The site on Prp, a ribosomal processing cysteine protease from Mycoplasmatota, poses a problem of mixed chemistry. Isoleucines and tyrosines lie among acidic and basic side chains, spread over helices, strands and loops, so a binder has to cover nonpolar surface while accommodating the charges beside it. Every effect on binding reported here, like every structure, comes from computation rather than experiment.

Target sequence: MTKATFDYQIPESIRFEIVGHAHFAKKGQDIVCSAISTAVFTTLNLLDNILEKEQYQLNSDEQKGIIQYAIKEPHEIVIKIVDNLYRILAMIAEDYPNNLKLTKKIAQN

Starting antibody Fv: VH: EVQLLESGPGLVKPSQTLSLTCTVSGGSISSTLFSWSWIRQHPGKGLEWIGYISAFGYENYNPSLKSRVAMSVDTSKNQFSLTLSSVTAADTAVYYCARSYHFIGIAGIWGQGTLVTVSS VL: DIQMTQSPSSLSASVGDRVTIACRASQSIFDYLNWYQQKPGKAPKLLIYAADELQSGVPSRFSGSGSGTDFTLTISSVRPEDFATYFCQQGFVTPPTFGQGTKVDIK

HC and LC denote the binder's heavy and light chains, each numbered sequentially. The starting design is the current lead until a variant displaces it.

The first variant is LC p.Gln55Leu, in CDR-L2, where the glutamine only grazes target Ile106, Ala107 and Gln108. In the model, the mutation seems to help binding. Leucine settles against target Ile106 and Gln108, probably because a branched hydrocarbon suits the isoleucine better than a polar amide does, and LC Tyr49 gains contact with target Lys104. This variant becomes the current lead.

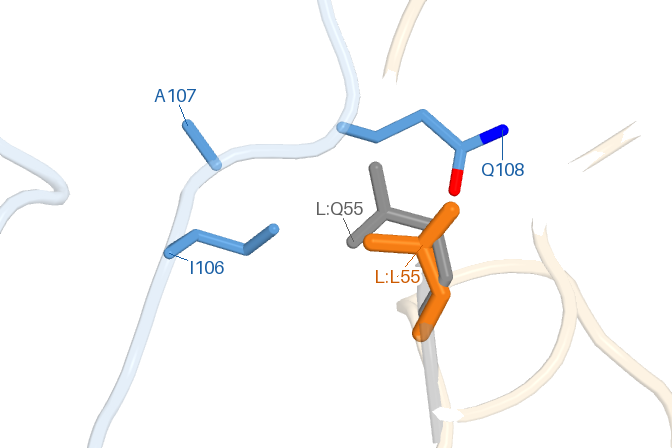
LC p.Gln55Leu beside target Ile106, Ala107 and Gln108, with the old side chain gray, the new one orange and target residues blue. The close-ups each come from a single predicted structure, whose polar contacts are dashed; the text counts only contacts that most of the models share.

HC p.Phe56His changes a CDR-H2 ring that rests on target His75 and Glu76. On this prediction, the mutation would leave binding about the same. The smaller, more polar histidine keeps no lasting contact, which suggests that the phenylalanine contributes little. The current lead stands.

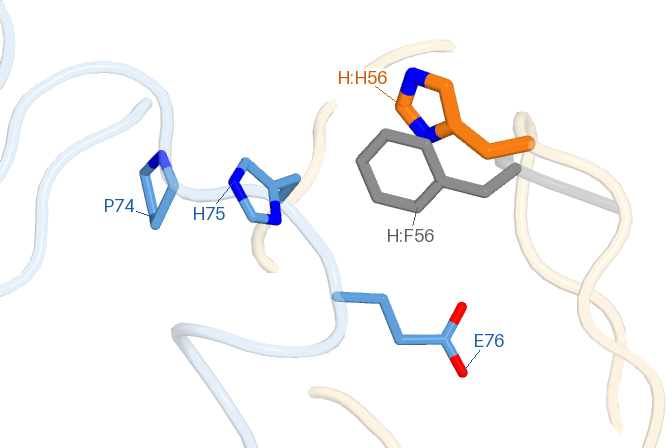
HC p.Phe56His with target Pro74, His75 and Glu76.

LC p.Tyr49Ile replaces a framework tyrosine that lies along target Lys104, Lys105 and Ile106 and hydrogen-bonds to the backbone of Lys104 and Ile106. For predicted binding, the mutation is neutral, and it is not kept. Isoleucine still touches target Lys104 and Ile106, without the hydrogen bonds. Contacts from HC Leu33 to target Ser13 and from HC Ile106 to target Ile106 also lapse. Compensation may come from LC Asp52, which forms a salt bridge with target Lys101, and LC Glu53, which meets target Thr103.

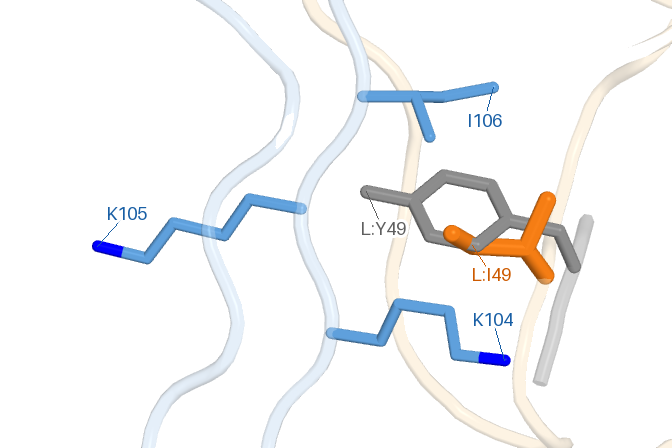
LC p.Tyr49Ile with target Lys104, Lys105 and Ile106.

LC p.Asp31Glu lengthens a CDR-L1 aspartate that sits against target Tyr86 and hydrogen-bonds to it. The mutation is worth a look, because it severely impairs predicted binding. No reliable bound arrangement emerges, so new contacts cannot be read. Since the charge is unchanged, the reach and placement of the carboxylate probably matter. Aspartate stays.

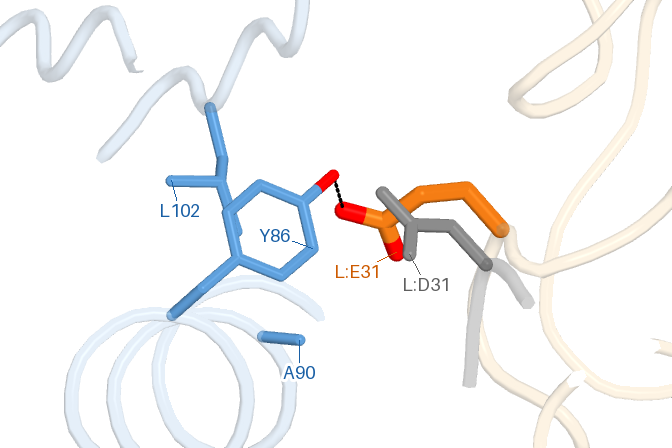
LC p.Asp31Glu with target Tyr86, Ala90 and Leu102.

HC p.Leu33Asp puts an acid in CDR-H1, where leucine contacts target Ser13 and Ile14. As modelled, the binder underperforms the current lead. Aspartate touches target Pro11 and hydrogen-bonds to the backbone of target Glu12, but also comes near that residue's negative charge. Repulsion and the loss of nonpolar contact plausibly outweigh the new bond. Elsewhere, HC Tyr101 reaches target Ala107, and HC Val2 loses its backbone hydrogen bond to target Asn109.

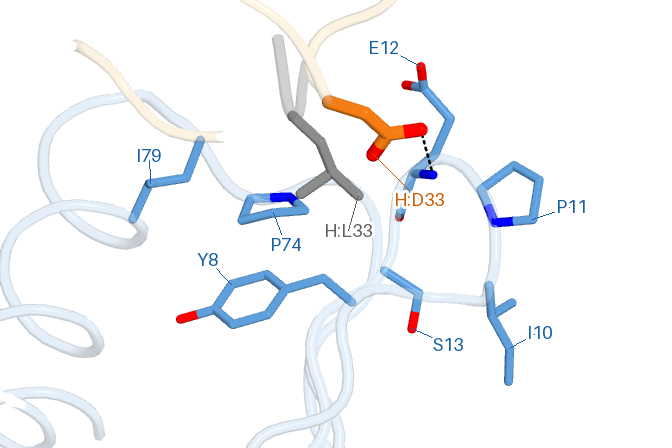
HC p.Leu33Asp with target Tyr8, Ile10, Pro11, Glu12, Ser13, Pro74 and Ile79.

In the same loop, HC p.Ser31Asp replaces a serine that hydrogen-bonds to target Glu12. The mutation seems to hurt computed binding badly. Aspartate finds no stable partner, the binder shifts on the target, and HC Thr32 loses its side-chain and backbone hydrogen bonds to Glu12. A likely reading is that the loop, in this background, relies on the serine hydroxyl, for which a short carboxylate cannot substitute.

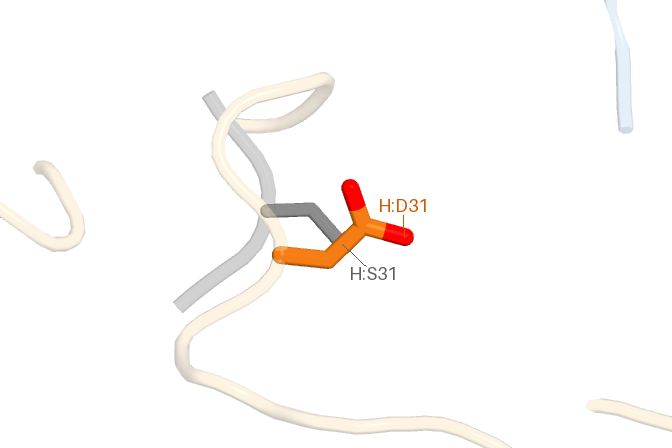
HC p.Ser31Asp, with the old binder overlaid on the new pose and no target residue near enough to draw.

LC p.Asp31Pro returns to the aspartate that bonds to target Tyr86. On this prediction, proline would make binding far weaker. The model cannot place the binder with confidence. Proline has no side-chain hydrogen-bond acceptor and restricts the backbone, so, as with glutamate, loss of the aspartate's particular fit is a reasonable explanation.

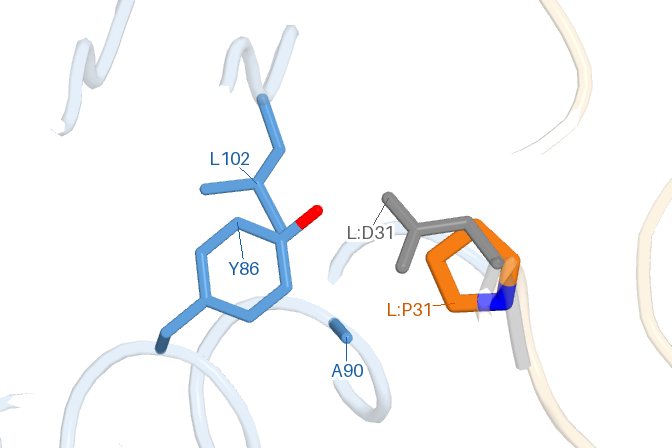
LC p.Asp31Pro with target Tyr86, Ala90 and Leu102.

LC p.Pro96Val alters a CDR-L3 residue with no persistent target contact. For binding to the target, the mutation is predicted to be neutral. Valine makes no such contact either, which may explain the tolerance. HC His102 gains a hydrogen bond to target Glu76 and HC Ile104 meets target Lys104, without evident benefit. The current lead is unchanged.

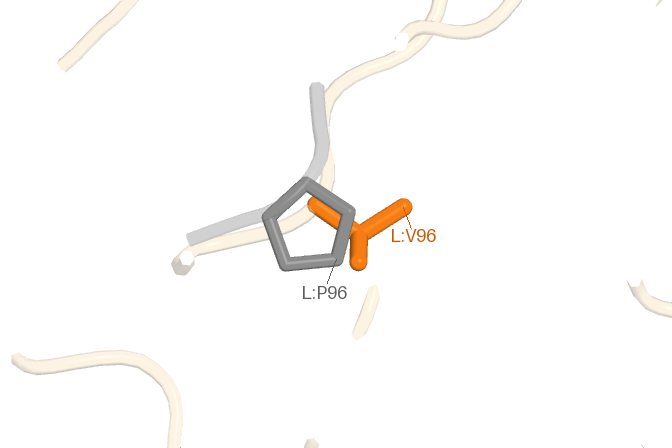
LC p.Pro96Val, with no target residue close enough to show.

The next variant pairs HC p.Ile106Phe with LC p.Tyr32Lys. The CDR-H3 isoleucine touches the target's own Ile106, while the CDR-L1 tyrosine hydrogen-bonds to target Asp83 and lies against target Tyr86 and Arg87. The pair merits a look, because it greatly impairs modelled binding. There is no trustworthy complex to inspect. Phenylalanine may crowd its site, and lysine lacks the tyrosine's flat ring, but their effects cannot be separated.

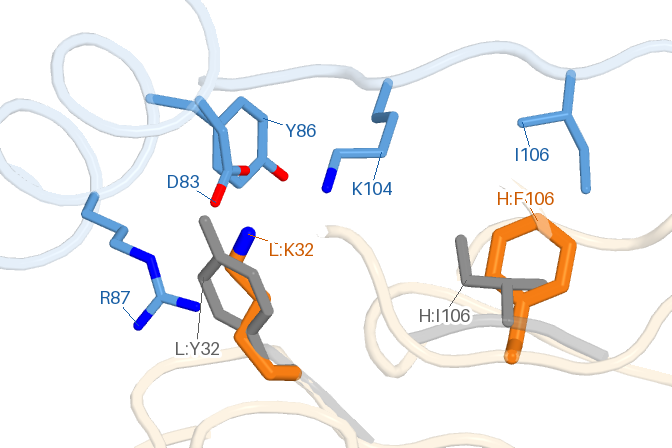
LC p.Tyr32Lys and HC p.Ile106Phe, overlaid on the earlier design's pose, with target Asp83, Tyr86, Arg87, Lys104 and Ile106.

HC p.Arg99Thr changes an arginine at the base of CDR-H3 that has no regular partner on the target. Assessed computationally, the binder falls short of the current lead. Threonine has no partner either, so direct contacts do not explain the result. HC Tyr101 leaves target Tyr8 and HC Val2 loses its bond to target Asn109, although HC Leu33 gains target Pro11. The arginine may help position the loop.

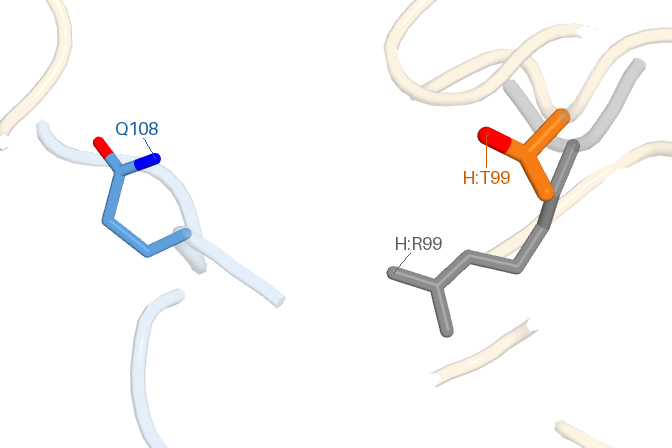
HC p.Arg99Thr with target Gln108.

LC p.Ala50Leu enlarges a CDR-L2 alanine that just brushes target Tyr86. The mutation seems to hurt predicted binding a great deal. Leucine reaches target Lys104, and HC Phe103 trades target Glu76 for Tyr8 and Asp83. The links from HC Val2 to target Asn109 and from HC Leu33 to target Ser13 disappear. Such scattered changes suggest that the added bulk disturbs how the Fv sits.

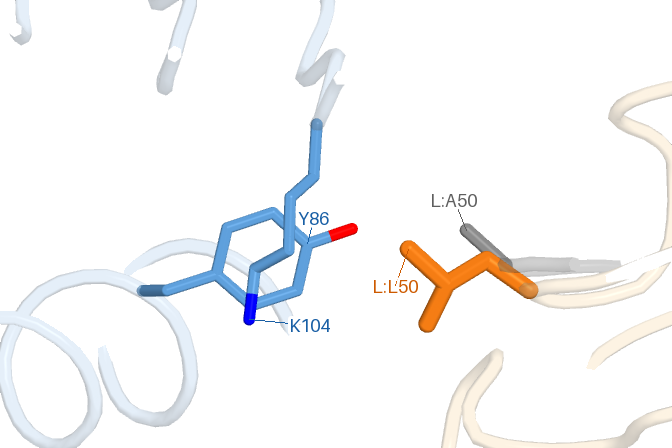
LC p.Ala50Leu with target Tyr86 and Lys104.

HC p.Ser31His and LC p.Asp31Phe come together, replacing hydrogen-bond partners of target Glu12 and Tyr86, respectively. On this prediction, the pair would make binding much weaker. The binder's position is too uncertain to assign contacts. The result fits the other replacements of LC Asp31, though the histidine could also contribute.

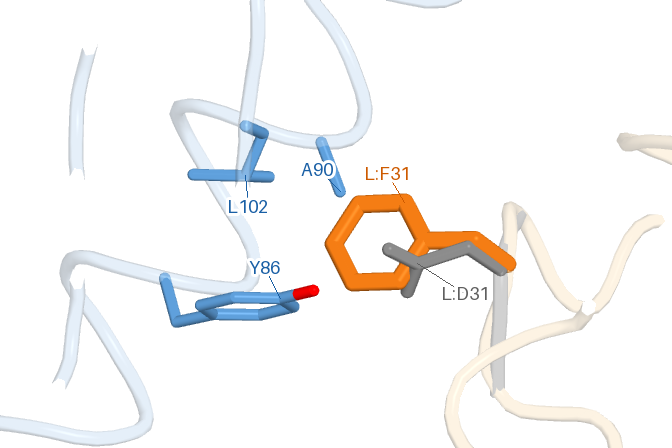
LC p.Asp31Phe, overlaid on the earlier design's pose, with target Tyr86, Ala90 and Leu102.

HC p.Thr32Arg replaces the CDR-H1 threonine that hydrogen-bonds to target Glu12 through both side chain and backbone. For binding to the target, the mutation is predicted to be beneficial. Arginine keeps the backbone bond, extends along target Glu12, Glu73 and Pro74, and hydrogen-bonds to the backbone of the latter two. A long, positive donor probably suits these acidic loops, even though HC Leu33 lets go of target Ser13. The mutation joins LC Leu55 in the current lead.

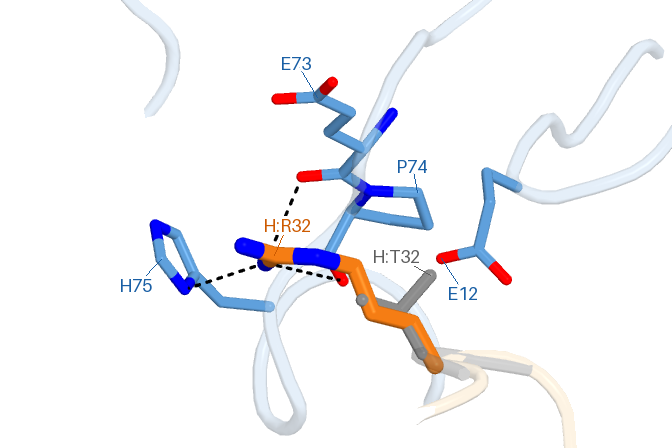
HC p.Thr32Arg with target Glu12, Glu73, Pro74 and His75.

LC p.Tyr32Arg is combined with LC p.Leu55Val. The tyrosine engages target Asp83, Tyr86 and Arg87, and the leucine covers target Ile106 and Gln108. The combination deserves a look, because it sharply impairs computed binding. Arginine forms a salt bridge with target Asp83 and touches Arg87, but its charge lies near those of target Arg87 and Lys104, and the Tyr86 contact is gone. The shorter valine loses its hold on the target, while HC Phe103 gains target Tyr8 and Asp83. Repulsion and lost packing are both plausible causes, and neither mutation is isolated.

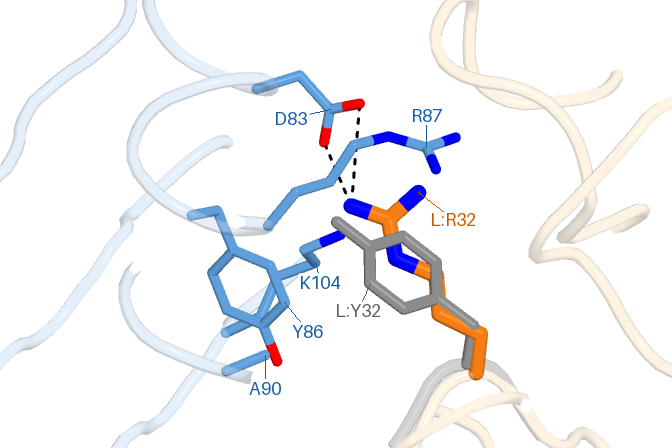
LC p.Tyr32Arg with target Asp83, Tyr86, Arg87, Ala90 and Lys104.

HC p.Ser31Glu is combined with LC p.Phe30Ile. The serine now only skims target Glu12, and the phenylalanine rests on target Ala90, Met91 and Glu94. As modelled, the binder outperforms the current lead. Glutamate lies against target Pro11, and isoleucine covers target Arg87, Ala90 and Met91. HC Leu33 gains contact with target Pro11 and Ile79, plus a backbone-to-backbone hydrogen bond with Pro11, while LC Ser28 loses its bond to target Glu94. A better-seated CDR-H1 or a closer fit on the helix could be responsible. Unlike the earlier aspartate, this acid has extra reach and HC Arg32 beside it, which may be why it is tolerated. Both mutations are carried forward.

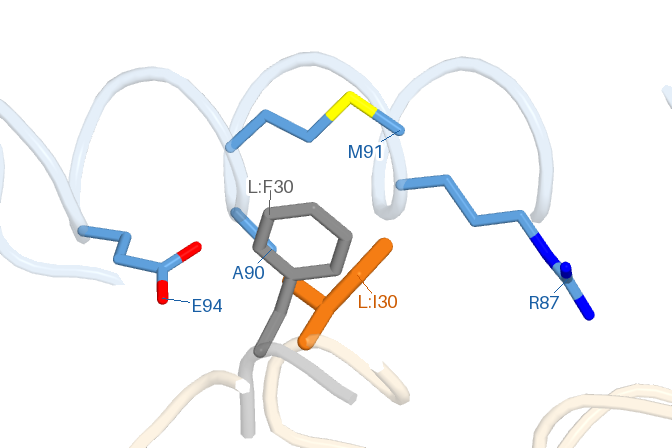
LC p.Phe30Ile with target Arg87, Ala90, Met91 and Glu94.

HC p.Ser35Ala removes a hydroxyl from a CDR-H1 residue that makes no sustained contact with the target. The mutation seems not to matter for predicted binding. Alanine likewise stays clear, so the hydroxyl appears dispensable at this interface. The current lead keeps its serine.

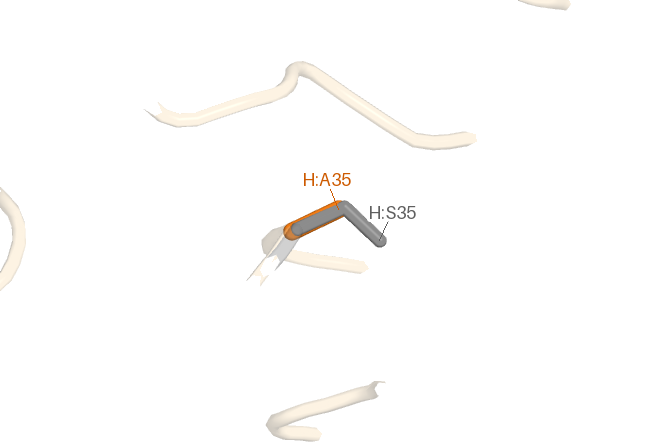
HC p.Ser35Ala, with no target residue near enough to draw.

LC p.Tyr32His, alone, replaces the tyrosine that bonds to target Asp83 and leans on Tyr86 and Arg87. On this prediction, the mutation would make binding weaker. Histidine retains only target Tyr86. Its smaller ring probably cannot span the same stretch of helix, which agrees with the lysine and arginine variants in suggesting that both ring and hydroxyl are useful.

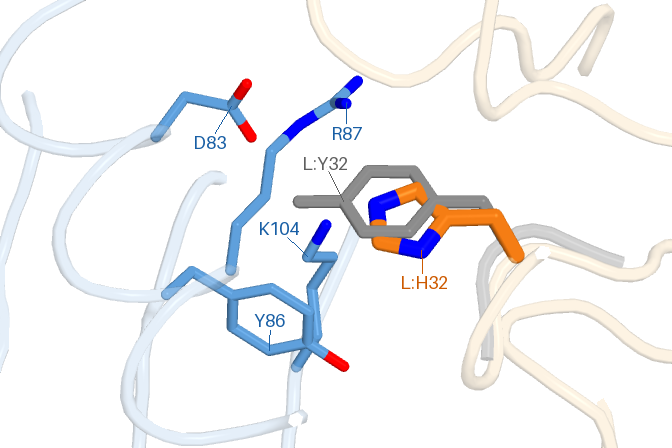
LC p.Tyr32His with target Asp83, Tyr86, Arg87 and Lys104.

HC p.Ile104Gly removes a CDR-H3 side chain that touches target Tyr8 and Lys104. For modelled binding, the mutation is neutral, and it is not adopted. Glycine makes no lasting contact, HC Phe103 moves from target Ile79 to Lys104, and HC Ile106 parts from target Ile106. The contacts do not explain why these losses cost so little.

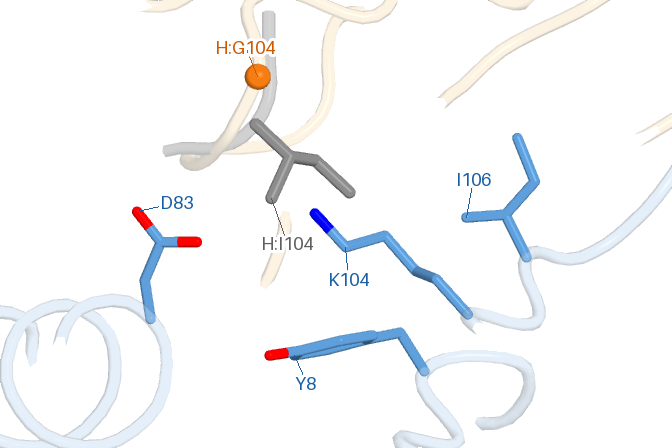
HC p.Ile104Gly with target Tyr8, Asp83, Lys104 and Ile106.

The best design overall carries HC p.Ser31Glu, HC p.Thr32Arg, LC p.Phe30Ile and LC p.Gln55Leu. It is predicted to bind far better than the start, and its interface is modelled with confidence.

Final sequence: VH: EVQLLESGPGLVKPSQTLSLTCTVSGGSISERLFSWSWIRQHPGKGLEWIGYISAFGYENYNPSLKSRVAMSVDTSKNQFSLTLSSVTAADTAVYYCARSYHFIGIAGIWGQGTLVTVSS VL: DIQMTQSPSSLSASVGDRVTIACRASQSIIDYLNWYQQKPGKAPKLLIYAADELLSGVPSRFSGSGSGTDFTLTISSVRPEDFATYFCQQGFVTPPTFGQGTKVDIK

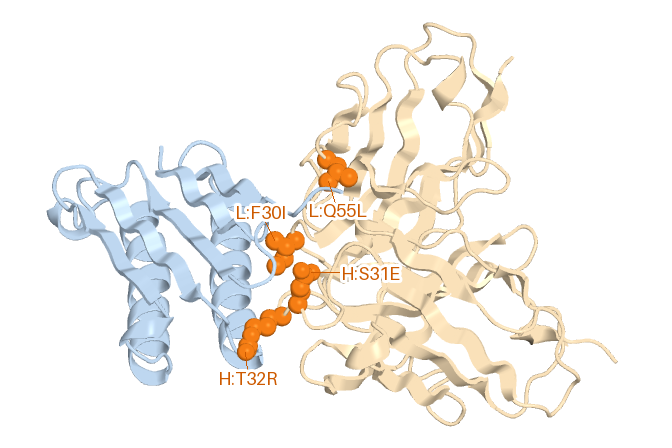
The whole final complex, with the target pale blue, the binder pale orange and side chains that differ from the start as orange spheres.

On the target helix bearing Asp83, Tyr86 and Arg87, the predictions favor a short carboxylate, LC Asp31, and a hydroxyl-bearing ring, LC Tyr32, with a small LC Ala50 nearby. At target Glu12 and Glu73 they favor a long cation, HC Arg32, which forms a salt bridge with Glu12 in the final model. Nonpolar side chains suit HC position 33, where leucine meets target Tyr8, Pro11, Ile14 and Ile79, and LC position 55, where leucine meets target Ile106. HC Glu31 and LC Ile30 are supported only as a pair.

The predictions argue against replacing LC Asp31 or LC Tyr32, adding bulk at LC position 50, placing aspartate at HC position 31 or 33, and exchanging HC Arg99 for threonine. HC positions 35, 56 and 104 and LC positions 49 and 96 accept the substitutions tried, with no clear change in expected binding.